Scientist: The target is a RiboL-PSP-HEPN domain-containing protein from Bacillaceae: MGLQEEAAIILSNGFEEIMDNYNQTALLLNSCDKAASYYHSKTSRITIDTTANIPTDLKLQTDIGTIFAKKQLIEQYEHKLGLKLAKDYLVATIATLDGLMEDLYELSIAHQEPEKTEEQIKRMIRWGDKGIPVDLIVRLPFLKEHKNPKGFKFEDFLNTYEHLRQIRHATVHTKGQLRKRHLSKIHSLEEKMEAKQRDSVQQFYREDKVVLSPLTTFVLRHWCLTFISFITIAIEEATDNQNL

The starting nanobody, numbered sequentially along its chain, is: QVQLVESGGGLVQAGDSLRLSCAASGRTSGIYSMAWFRQAPGKEREFVAAIDLLFKYTYYADSVRGRFTISKDNAKNTVNLRMNSLKSEDTAIYYCAASRISLFDDVYLPEEYDYWGQGTQVTVSS

Computed backbone of the complex, before any changes:
Amino acid sequence: MGLQEEAAIILSNGFEEIMDNYNQTALLLNSCDKAASYYHSKTSRITIDTTANIPTDLKLQTDIGTIFAKKQLIEQYEHKLGLKLAKDYLVATIATLDGLMEDLYELSIAHQEPEKTEEQIKRMIRWGDKGIPVDLIVRLPFLKEHKNPKGFKFEDFLNTYEHLRQIRHATVHTKGQLRKRHLSKIHSLEEKMEAKQRDSVQQFYREDKVVLSPLTTFVLRHWCLTFISFITIAIEEATDNQNL
Amino acid sequence: QVQLVESGGGLVQAGDSLRLSCAASGRTSGIYSMAWFRQAPGKEREFVAAIDLLFKYTYYADSVRGRFTISKDNAKNTVNLRMNSLKSEDTAIYYCAASRISLFDDVYLPEEYDYWGQGTQVTVSS
């Protein structure tokens, strides 16, 4: 059999990528804590020039090193770097999920329309109002039919996914400022959510500004793993019931 | 319905090893997380270990990490807890629990588990 087994590989790889990225982020956060503690413990004057380690032949004549004194280093390690890591994790995680959805969609086409070439399949990948993941439901209808024991459906996960894509868009394109279009979309999605789900996604912004932190990183990781698990279980149970 | 039956409890001395088993019966094909919890007299029930049956990830409370191992025995269809280097503070009733979803970071929350066994007593004498 090809579809269930290949889908399991795709989903397992996505799971591992999410976990690897989180683990690296967590190790960096731990290093930030240790660096902050280190600089708190120092009594001497310490400065770091961010250009000091650039090899001479790569250093621009106009390089102006940023000199960080002890107090500034502590501020970086205790606060600003954690924010940067949270942004990087969000961007990378959404990219992984986007790739996962595309891979599942391509797999479904390859099995249902084996005459299509890889080039033809890639041209079918569209994001937007009528693309992935909507077309994925059409090709894998058991995803729509599956409901986990907590009562969540695939649509509930898609509502959160689109909410997170709006947060990521604002983070990347409008420097964390949620414009009217972003706010209209995320508020519309929130109206479809139960209170706990809505509270969870509202942690990613305040009023019209994206808010990211180590906490939103933990929330995002958990939700992503739950989403991947939902899809995996839906496929496993469809196969057990011979609905594939 | 799923029924969970624990076995392997008993009286042992500090430093000994013991192996608990949790046998699941009924409609077990829909179980994706399993865990062990324990409760000592006069204390709150606490998380011990969990296993995700889809992704094979294992989880441990800090108090047992490195001493306890949770595993799935596919041949016997049991989830086992191997307990090494037992201490008097490990004395408790050990409960098996199962969930119909992958719990991940929520494995330590008793309210996330759909099915529970009746428990097996483990007593560690000093």
């Amino acid at each position: 059999m090809g579809l269930q087994e290949e889908a399991a590989i795709i989903l397992s790889n996505g799971f591992e990528e999410i976990m690897d990225n989180y683990n690296q982020t967590a190790l960096l956060l731990n290093s930030c804590d240790k660096a902050a503690s280190y600089y708190h413990s120092k009594t001497s004057r310490i400065t770091i020039d961010t250009t000091a380690n650039i090899p001479t032949d790569l250093k621009l004549q106009t390089d102006i090193g940023t000199i960080f004194a002890k107090k500034q280093l502590i501020e970086q390690y205790e606060h600003k770097l954690g924010l940067k890591l949270a942004k990087d994790y969000l961007v990378a995680t959404i990219a992984t999920l986007d790739g996962l959805m595309e891979d599942l969609y391509e797999l479904s086409i390859a099995h249902q329309e084996p005459e299509k070439t890889e080039e033809q399949i890639k041209r079918m990948i569209r994001w937007g109002d009528k693309g992935i993941p909507v077309d994925l439901i059409v090709r894998l209808p058991f995803l729509k039919e599956h409901k986990n024991p907590k009562g969540f459906k695939f649509e509930d996960f898609l509502n959160t996914y689109e909410h997170l894509r709006q947060i990521r868009h604002a983070t990347v394109h409008t420097k964390g400022q949620l414009r009217k279009r972003h706010l209209s979309k995320i508020h519309s999605l929130e109206e479809k959510m139960e209170a706990k789900q809505r509270d969870s996604v509202q942690q990613f912004y305040r009023e019209d500004k994206v808010v990211l932190s180590p906490l939103t990183t933990f929330v995002l990781r958990h939700w992503c793993l739950t989403f991947i698990s939902f899809i995996t279980i839906a496929i496993e149970e469809a196969t057990d019931n011979q609905n594939l | 319905q799923v029924q969970l039956v624990e076995s392997g409890g008993g009286l042992v001395q500090a430093g000994d090893s013991l192996r608990l088993s949790c046998a699941a019966s009924g409609r077990t094909s829909g179980i994706y997380s399993m865990a062990w919890f324990r409760q000592a007299p006069g204390k709150e029930r606490e998380f011990v270990a969990a296993i995700d049956l889809l992704f094979k990830y294992t989880y441990y409370a800090d108090s047992v990490r490195g001493r306890f191992t949770i595993s799935k025995d596919n041949a016997k269809n049991t989830v086992n807890l191997r307990m090494n280097s037992l201490k008097s503070e490990d004395t408790a009733i050990y409960y098996c629990a199962a969930s119909r979803i992958s719990l991940f970071d929520d494995v330590y929350l008793p309210e996330e588990y759909d099915y529970w066994g009746q428990g097996t007593q483990v007593t560690v004498s000093s």

Colleague: None of these binders has been made or tested; structures and binding effects alike are computed.

Scientist: The binder's Asp105, in CDR3, forms a salt bridge with the target's Arg221. Before I order aspartate 105 to glutamate, is it predicted to hurt binding?

Colleague: Yes, predicted binding suffers, so the starting design remains the current lead. No reliable pose emerges. The charge is unchanged, which suggests the extra methylene places it poorly.

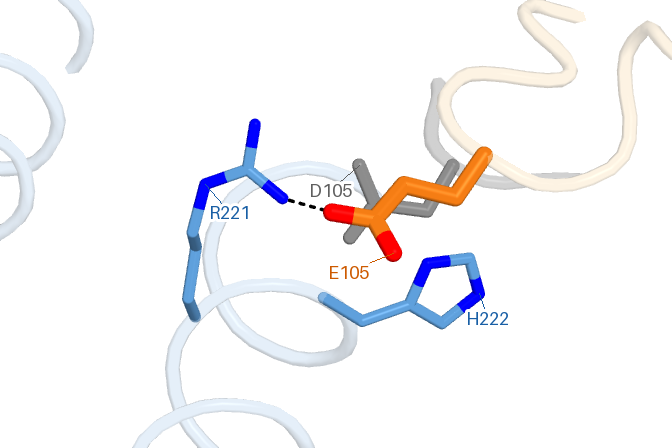
Aspartate 105 to glutamate near the target's Arg221 and His222, with the old side chain gray, the new one orange and target residues blue. In every panel, a dashed line is a polar contact in that particular model; some don't hold up in repeat predictions, and the text doesn't count them.

Scientist: In CDR2, Phe55 rests against the target's Phe15, Ser229 and Thr232. Does phenylalanine 55 to valine enhance modelled binding?

Colleague: No, it is greatly diminished, and the variant has no dependable pose. Valine is probably too short to cover the helical surface that the ring does.

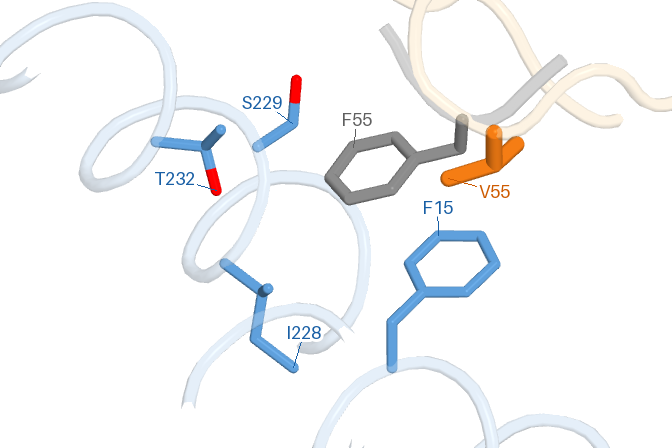
Phenylalanine 55 to valine, with the target's Phe15, Ile228, Ser229 and Thr232.

Scientist: Ile101, in CDR3, lies against Pro149 and Lys150 in a target loop. Should isoleucine 101 to phenylalanine go into affinity maturation?

Colleague: No, it is predicted to undermine binding badly. The placement becomes uncertain, so there are no contacts to explain why.

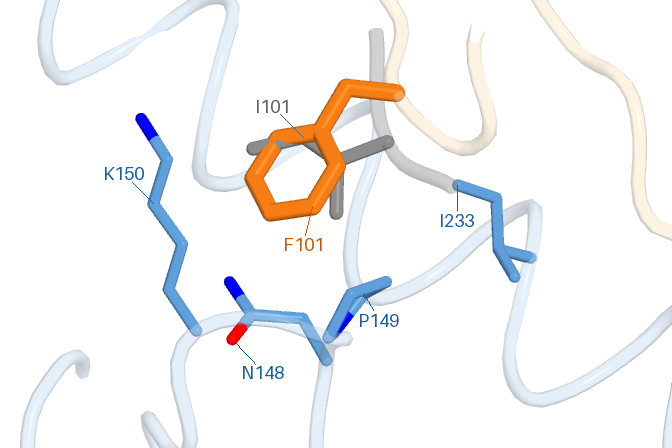
Isoleucine 101 to phenylalanine, with the target's Asn148, Pro149, Lys150 and Ile233.

Scientist: Take tyrosine 57 to arginine together with isoleucine 101 to leucine. Tyr57, in CDR2, touches the target's Phe15 and Met19, and Ile101 meets that same loop. Is this variant a stronger binder in the predictions?

Colleague: Yes, stronger, and it becomes the current lead. Arg57 keeps only Phe15, while Leu101 adds the target's Asn148. Elsewhere, the binder's Leu54 gains Ser229, Phe104 trades Ser229 for His222, and Ser102 loses its hydrogen bond to Ser229. Leucine's different branching may suit the loop, but either edit could be responsible.

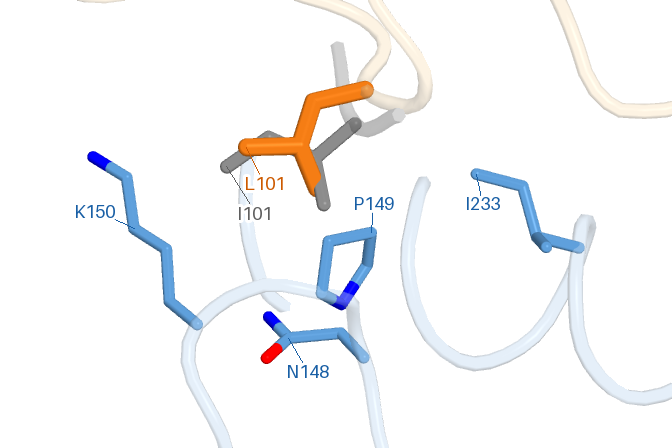
Isoleucine 101 to leucine, with the target's Asn148, Pro149, Lys150 and Ile233.

Scientist: Asp105 still pairs with the target's Arg221. If I order aspartate 105 to histidine, should I expect binding to suffer?

Colleague: Yes, predicted binding falls sharply, with no trustworthy pose. A mostly neutral imidazole is presumably a poor substitute for a carboxylate facing arginine.

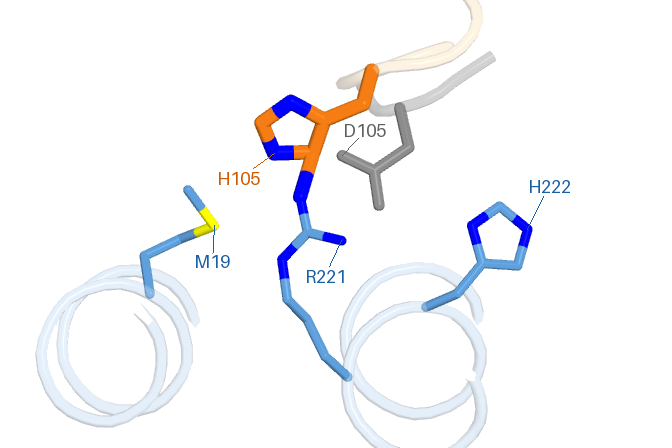
Aspartate 105 to histidine, with the target's Met19, Arg221 and His222.

Scientist: In the current lead, Phe55 contacts the target's Ser12, Phe15, Ile228 and Ser229. Is predicted binding enhanced by phenylalanine 55 to tryptophan?

Colleague: Yes, enhanced, and the edit joins the current lead. Trp55 retains those neighbors, adds the target's Leu11 and Thr232, and hydrogen-bonds to Ser229. The broader ring seems to span the helices better, and its NH offers a donor that phenylalanine lacks.

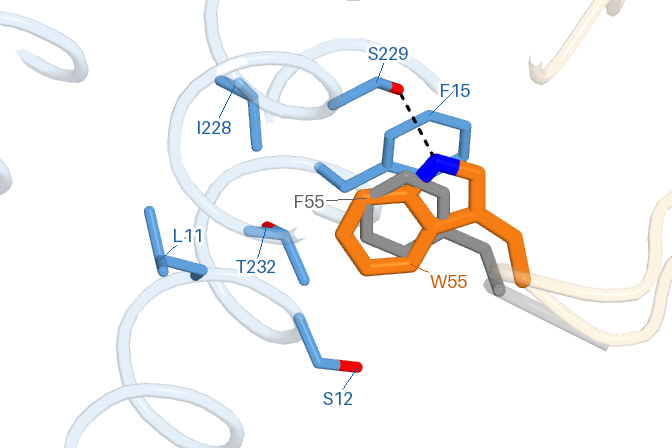
Phenylalanine 55 to tryptophan, with the target's Leu11, Ser12, Phe15, Ile228, Ser229 and Thr232.

Scientist: Does aspartate 105 to tryptophan, at the salt bridge to the target's Arg221, belong in the maturation round?

Colleague: No, it seems to weaken modelled binding severely. Trp105 lies against the target's Arg221, His222 and Leu225, but the charge pair is gone. So are the binder's hydrogen bonds from Tyr32 to Glu237 and from Asp106 to His222, and Phe104's contact with Thr226. Added bulk apparently cannot replace a well-placed charge.

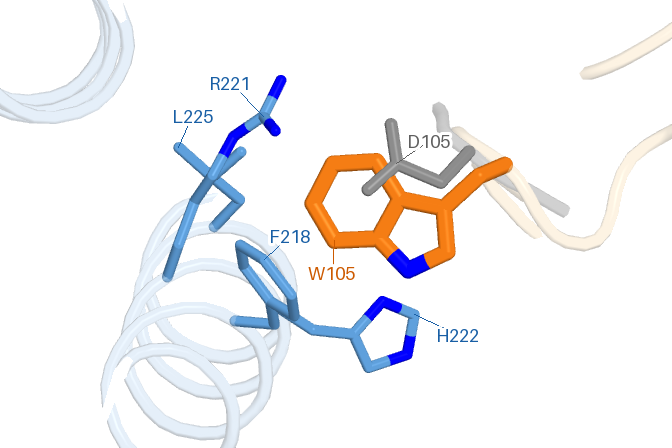
Aspartate 105 to tryptophan, with the target's Phe218, Arg221, His222 and Leu225.

Scientist: Beside Asp105 and its bridge to Arg221, the binder's Asp106 touches and hydrogen-bonds to the target's His222. Is aspartate 105 to asparagine with aspartate 106 to proline a stronger predicted binder?

Colleague: No, a much weaker one. Neither new residue holds a consistent contact, and Trp55 loses the target's Leu11. Removing both charges may be the cause, or proline may distort CDR3; the pair doesn't separate these.

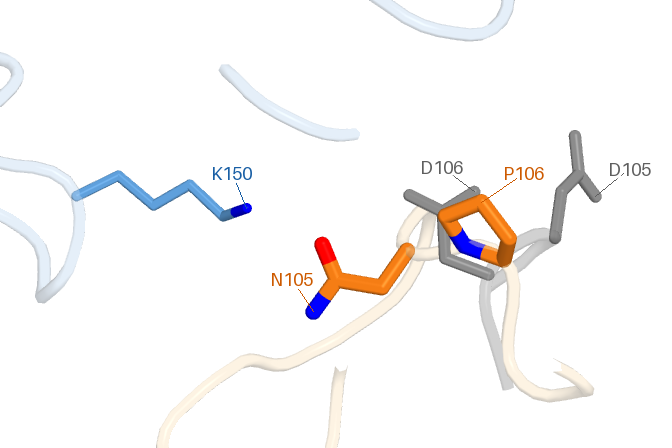
Aspartate 105 to asparagine and aspartate 106 to proline, with the old binder laid onto the new pose and the target's Lys150 drawn.

Scientist: Trp55 covers the target patch from Leu11 to Thr232, including its bond to Ser229, and Arg57 touches Phe15. Before I order tryptophan 55 to leucine with arginine 57 to tryptophan, do the predictions say binding is hurt?

Colleague: Yes, heavily, and no credible pose remains. Losing the ring at 55 would fit the valine result, though the bulky Trp57 could also contribute.

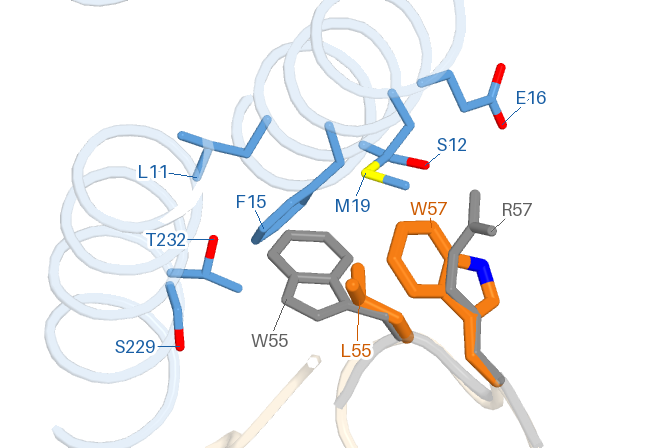
Tryptophan 55 to leucine and arginine 57 to tryptophan, with the target's Leu11, Ser12, Phe15, Glu16, Met19, Ser229 and Thr232.

Scientist: Leu101 now sits against the target's Pro149 and Lys150. Does leucine 101 to valine enhance computed binding?

Colleague: No, it drops steeply. Val101 reaches only Pro149, while the binder's Tyr32 loses its bond to Glu237 and Phe104 loses Thr226. Shorter reach may loosen the fit beyond the loop itself.

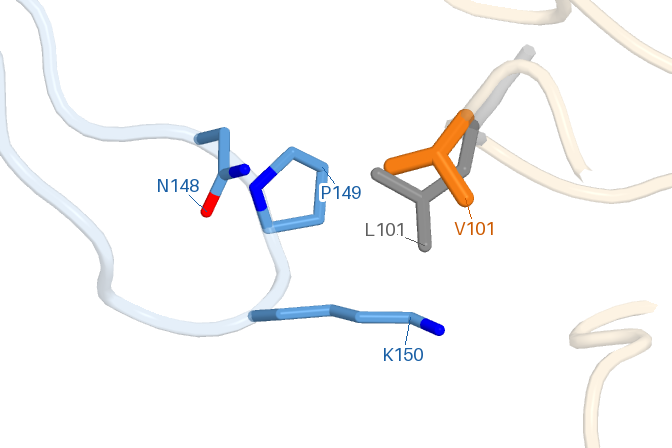
Leucine 101 to valine, with the target's Asn148, Pro149 and Lys150.

Scientist: Phe104, in CDR3, leans on the target's Leu225 and Thr226. Should phenylalanine 104 to glutamine go into maturation?

Colleague: No, it is expected to weaken binding. Gln104 touches the target's Phe15 and Leu225 and hydrogen-bonds to Ser229, but gives up Thr226. That bond probably doesn't repay the loss of a nonpolar ring against this helix.

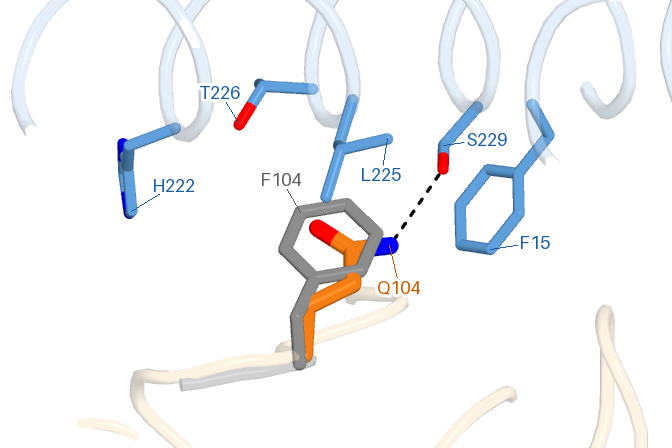
Phenylalanine 104 to glutamine, with the target's Phe15, His222, Leu225, Thr226 and Ser229.

Scientist: Back to Leu101, against the target's Pro149 and Lys150. Is leucine 101 to tryptophan a stronger binder in the modelling?

Colleague: Yes, stronger, and it becomes the current lead. Trp101 leaves Pro149 but meets the target's Asn148, Lys150, Phe152, Phe230 and Ile233, apparently bridging loop and helix. Phenylalanine fares badly here in the starting design, so size or aromaticity alone is no explanation; the indole's shape or the intervening edits may matter.

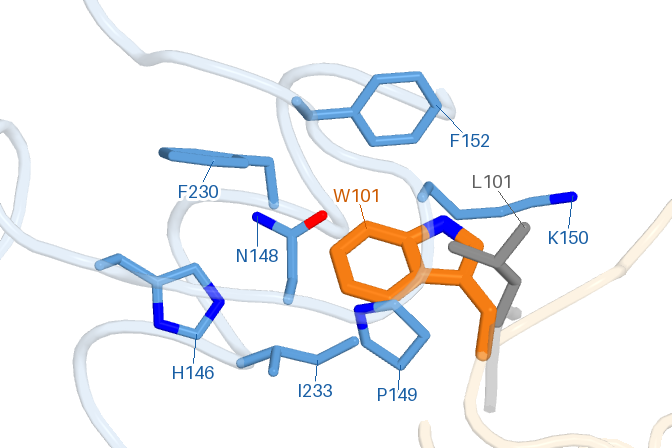
Leucine 101 to tryptophan, with the target's His146, Asn148, Pro149, Lys150, Phe152, Phe230 and Ile233.

Scientist: In CDR3, Ser102 only grazes the target's Ser229 and Ile233, while Phe104 contacts His222, Leu225 and Thr226. Would ordering serine 102 to glycine with phenylalanine 104 to methionine cost me predicted binding?

Colleague: Yes, a great deal. Gly102 just brushes Ile233, Met104 touches Phe15 and Leu225, and the binder's Asp106 loses His222 entirely. Glycine may make the loop too flexible, or methionine may fit worse than the ring.

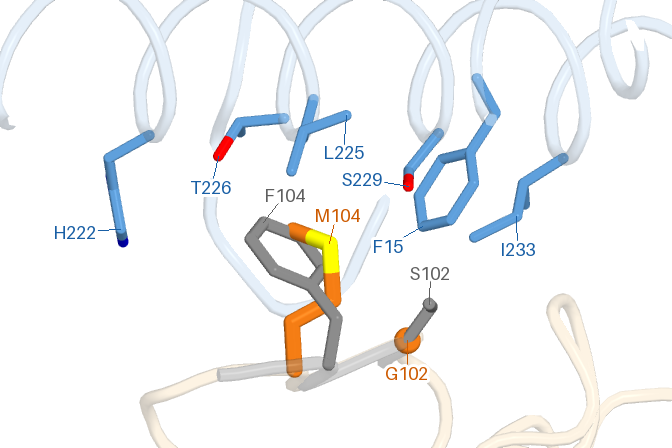
Serine 102 to glycine and phenylalanine 104 to methionine, with the target's Phe15, His222, Leu225, Thr226, Ser229 and Ile233.

Scientist: Arg100, also in CDR3, rests on the target's Pro149, and Phe104 on His222, Leu225 and Thr226. Is modelled binding enhanced by arginine 100 to isoleucine with phenylalanine 104 to tryptophan?

Colleague: No, it is far lower, and the pose is unresolved. Tryptophan may crowd the helix, or isoleucine may lack arginine's reach, but neither edit is isolated.

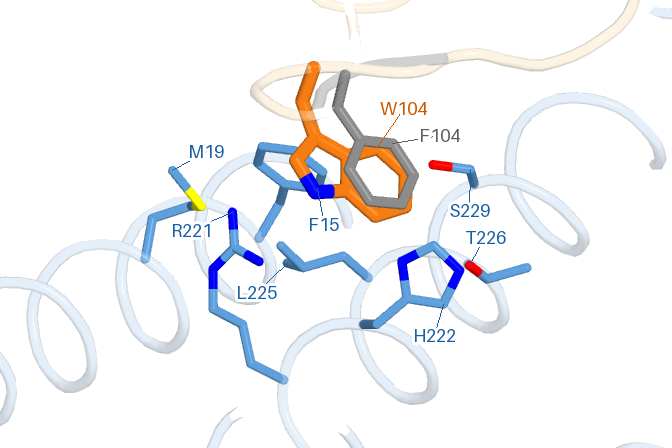
Phenylalanine 104 to tryptophan, with the target's Phe15, Met19, Arg221, His222, Leu225, Thr226 and Ser229.

Scientist: In CDR1, Tyr32 lies on the target's Ile233 and hydrogen-bonds to Glu237. Should tyrosine 32 to proline go into maturation?

Colleague: No, predicted binding deteriorates greatly, leaving no convincing pose. Proline has neither the aromatic ring nor the hydroxyl, and it may also bend CDR1.

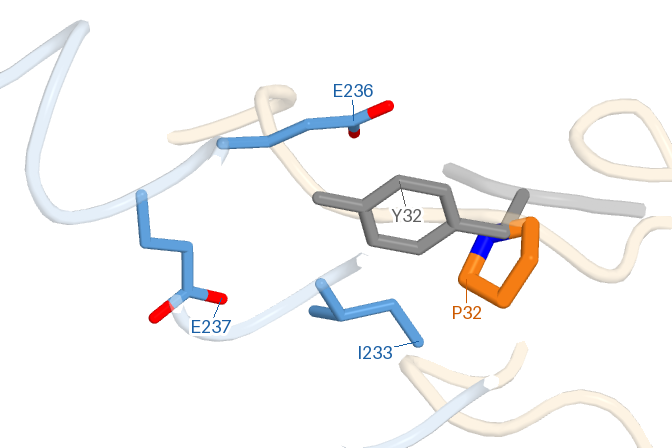
Tyrosine 32 to proline, with the target's Ile233, Glu236 and Glu237.

Scientist: Which design comes out best overall?

Colleague: The one carrying Trp55, Arg57 and Trp101. It is predicted to bind far better than the start, with a confidently modelled interface: QVQLVESGGGLVQAGDSLRLSCAASGRTSGIYSMAWFRQAPGKEREFVAAIDLLWKRTYYADSVRGRFTISKDNAKNTVNLRMNSLKSEDTAIYYCAASRWSLFDDVYLPEEYDYWGQGTQVTVSS

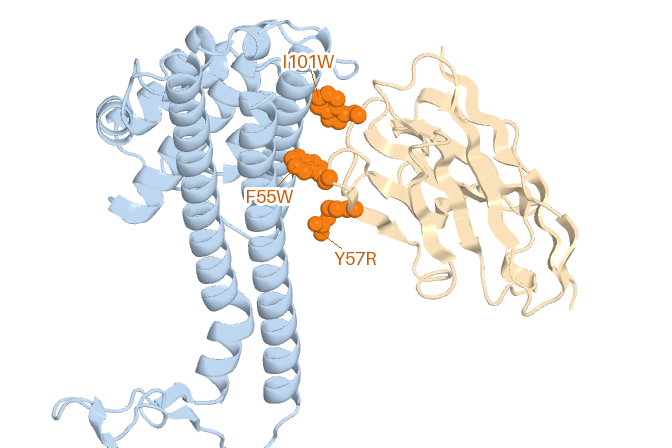
The final complex, with the target pale blue, the binder pale orange and side chains that differ from the start as orange spheres.

Scientist: So what does this target want from a binder?

Colleague: The predictions favor tryptophan at binder position 55, spanning the helices around the target's Phe15 and Ser229, and at 101, reaching between the Lys150 loop and Phe230. They favor keeping Phe104 against Leu225 and Thr226, with the binder's Leu54 on Ile233 and Arg100 on Pro149.

The polar links they favor are the binder's Asp105 to Arg221 and Tyr32 to Glu237. The best design also pairs its Asp106 with His222, Glu112 with Lys150 and Arg57 with Glu16, though their individual worth is unknown.

They disfavor valine at 55 or 101, glutamine at 104, proline at 32, and every replacement tried for Asp105, even glutamate. Bulk seems to help only where its shape fits.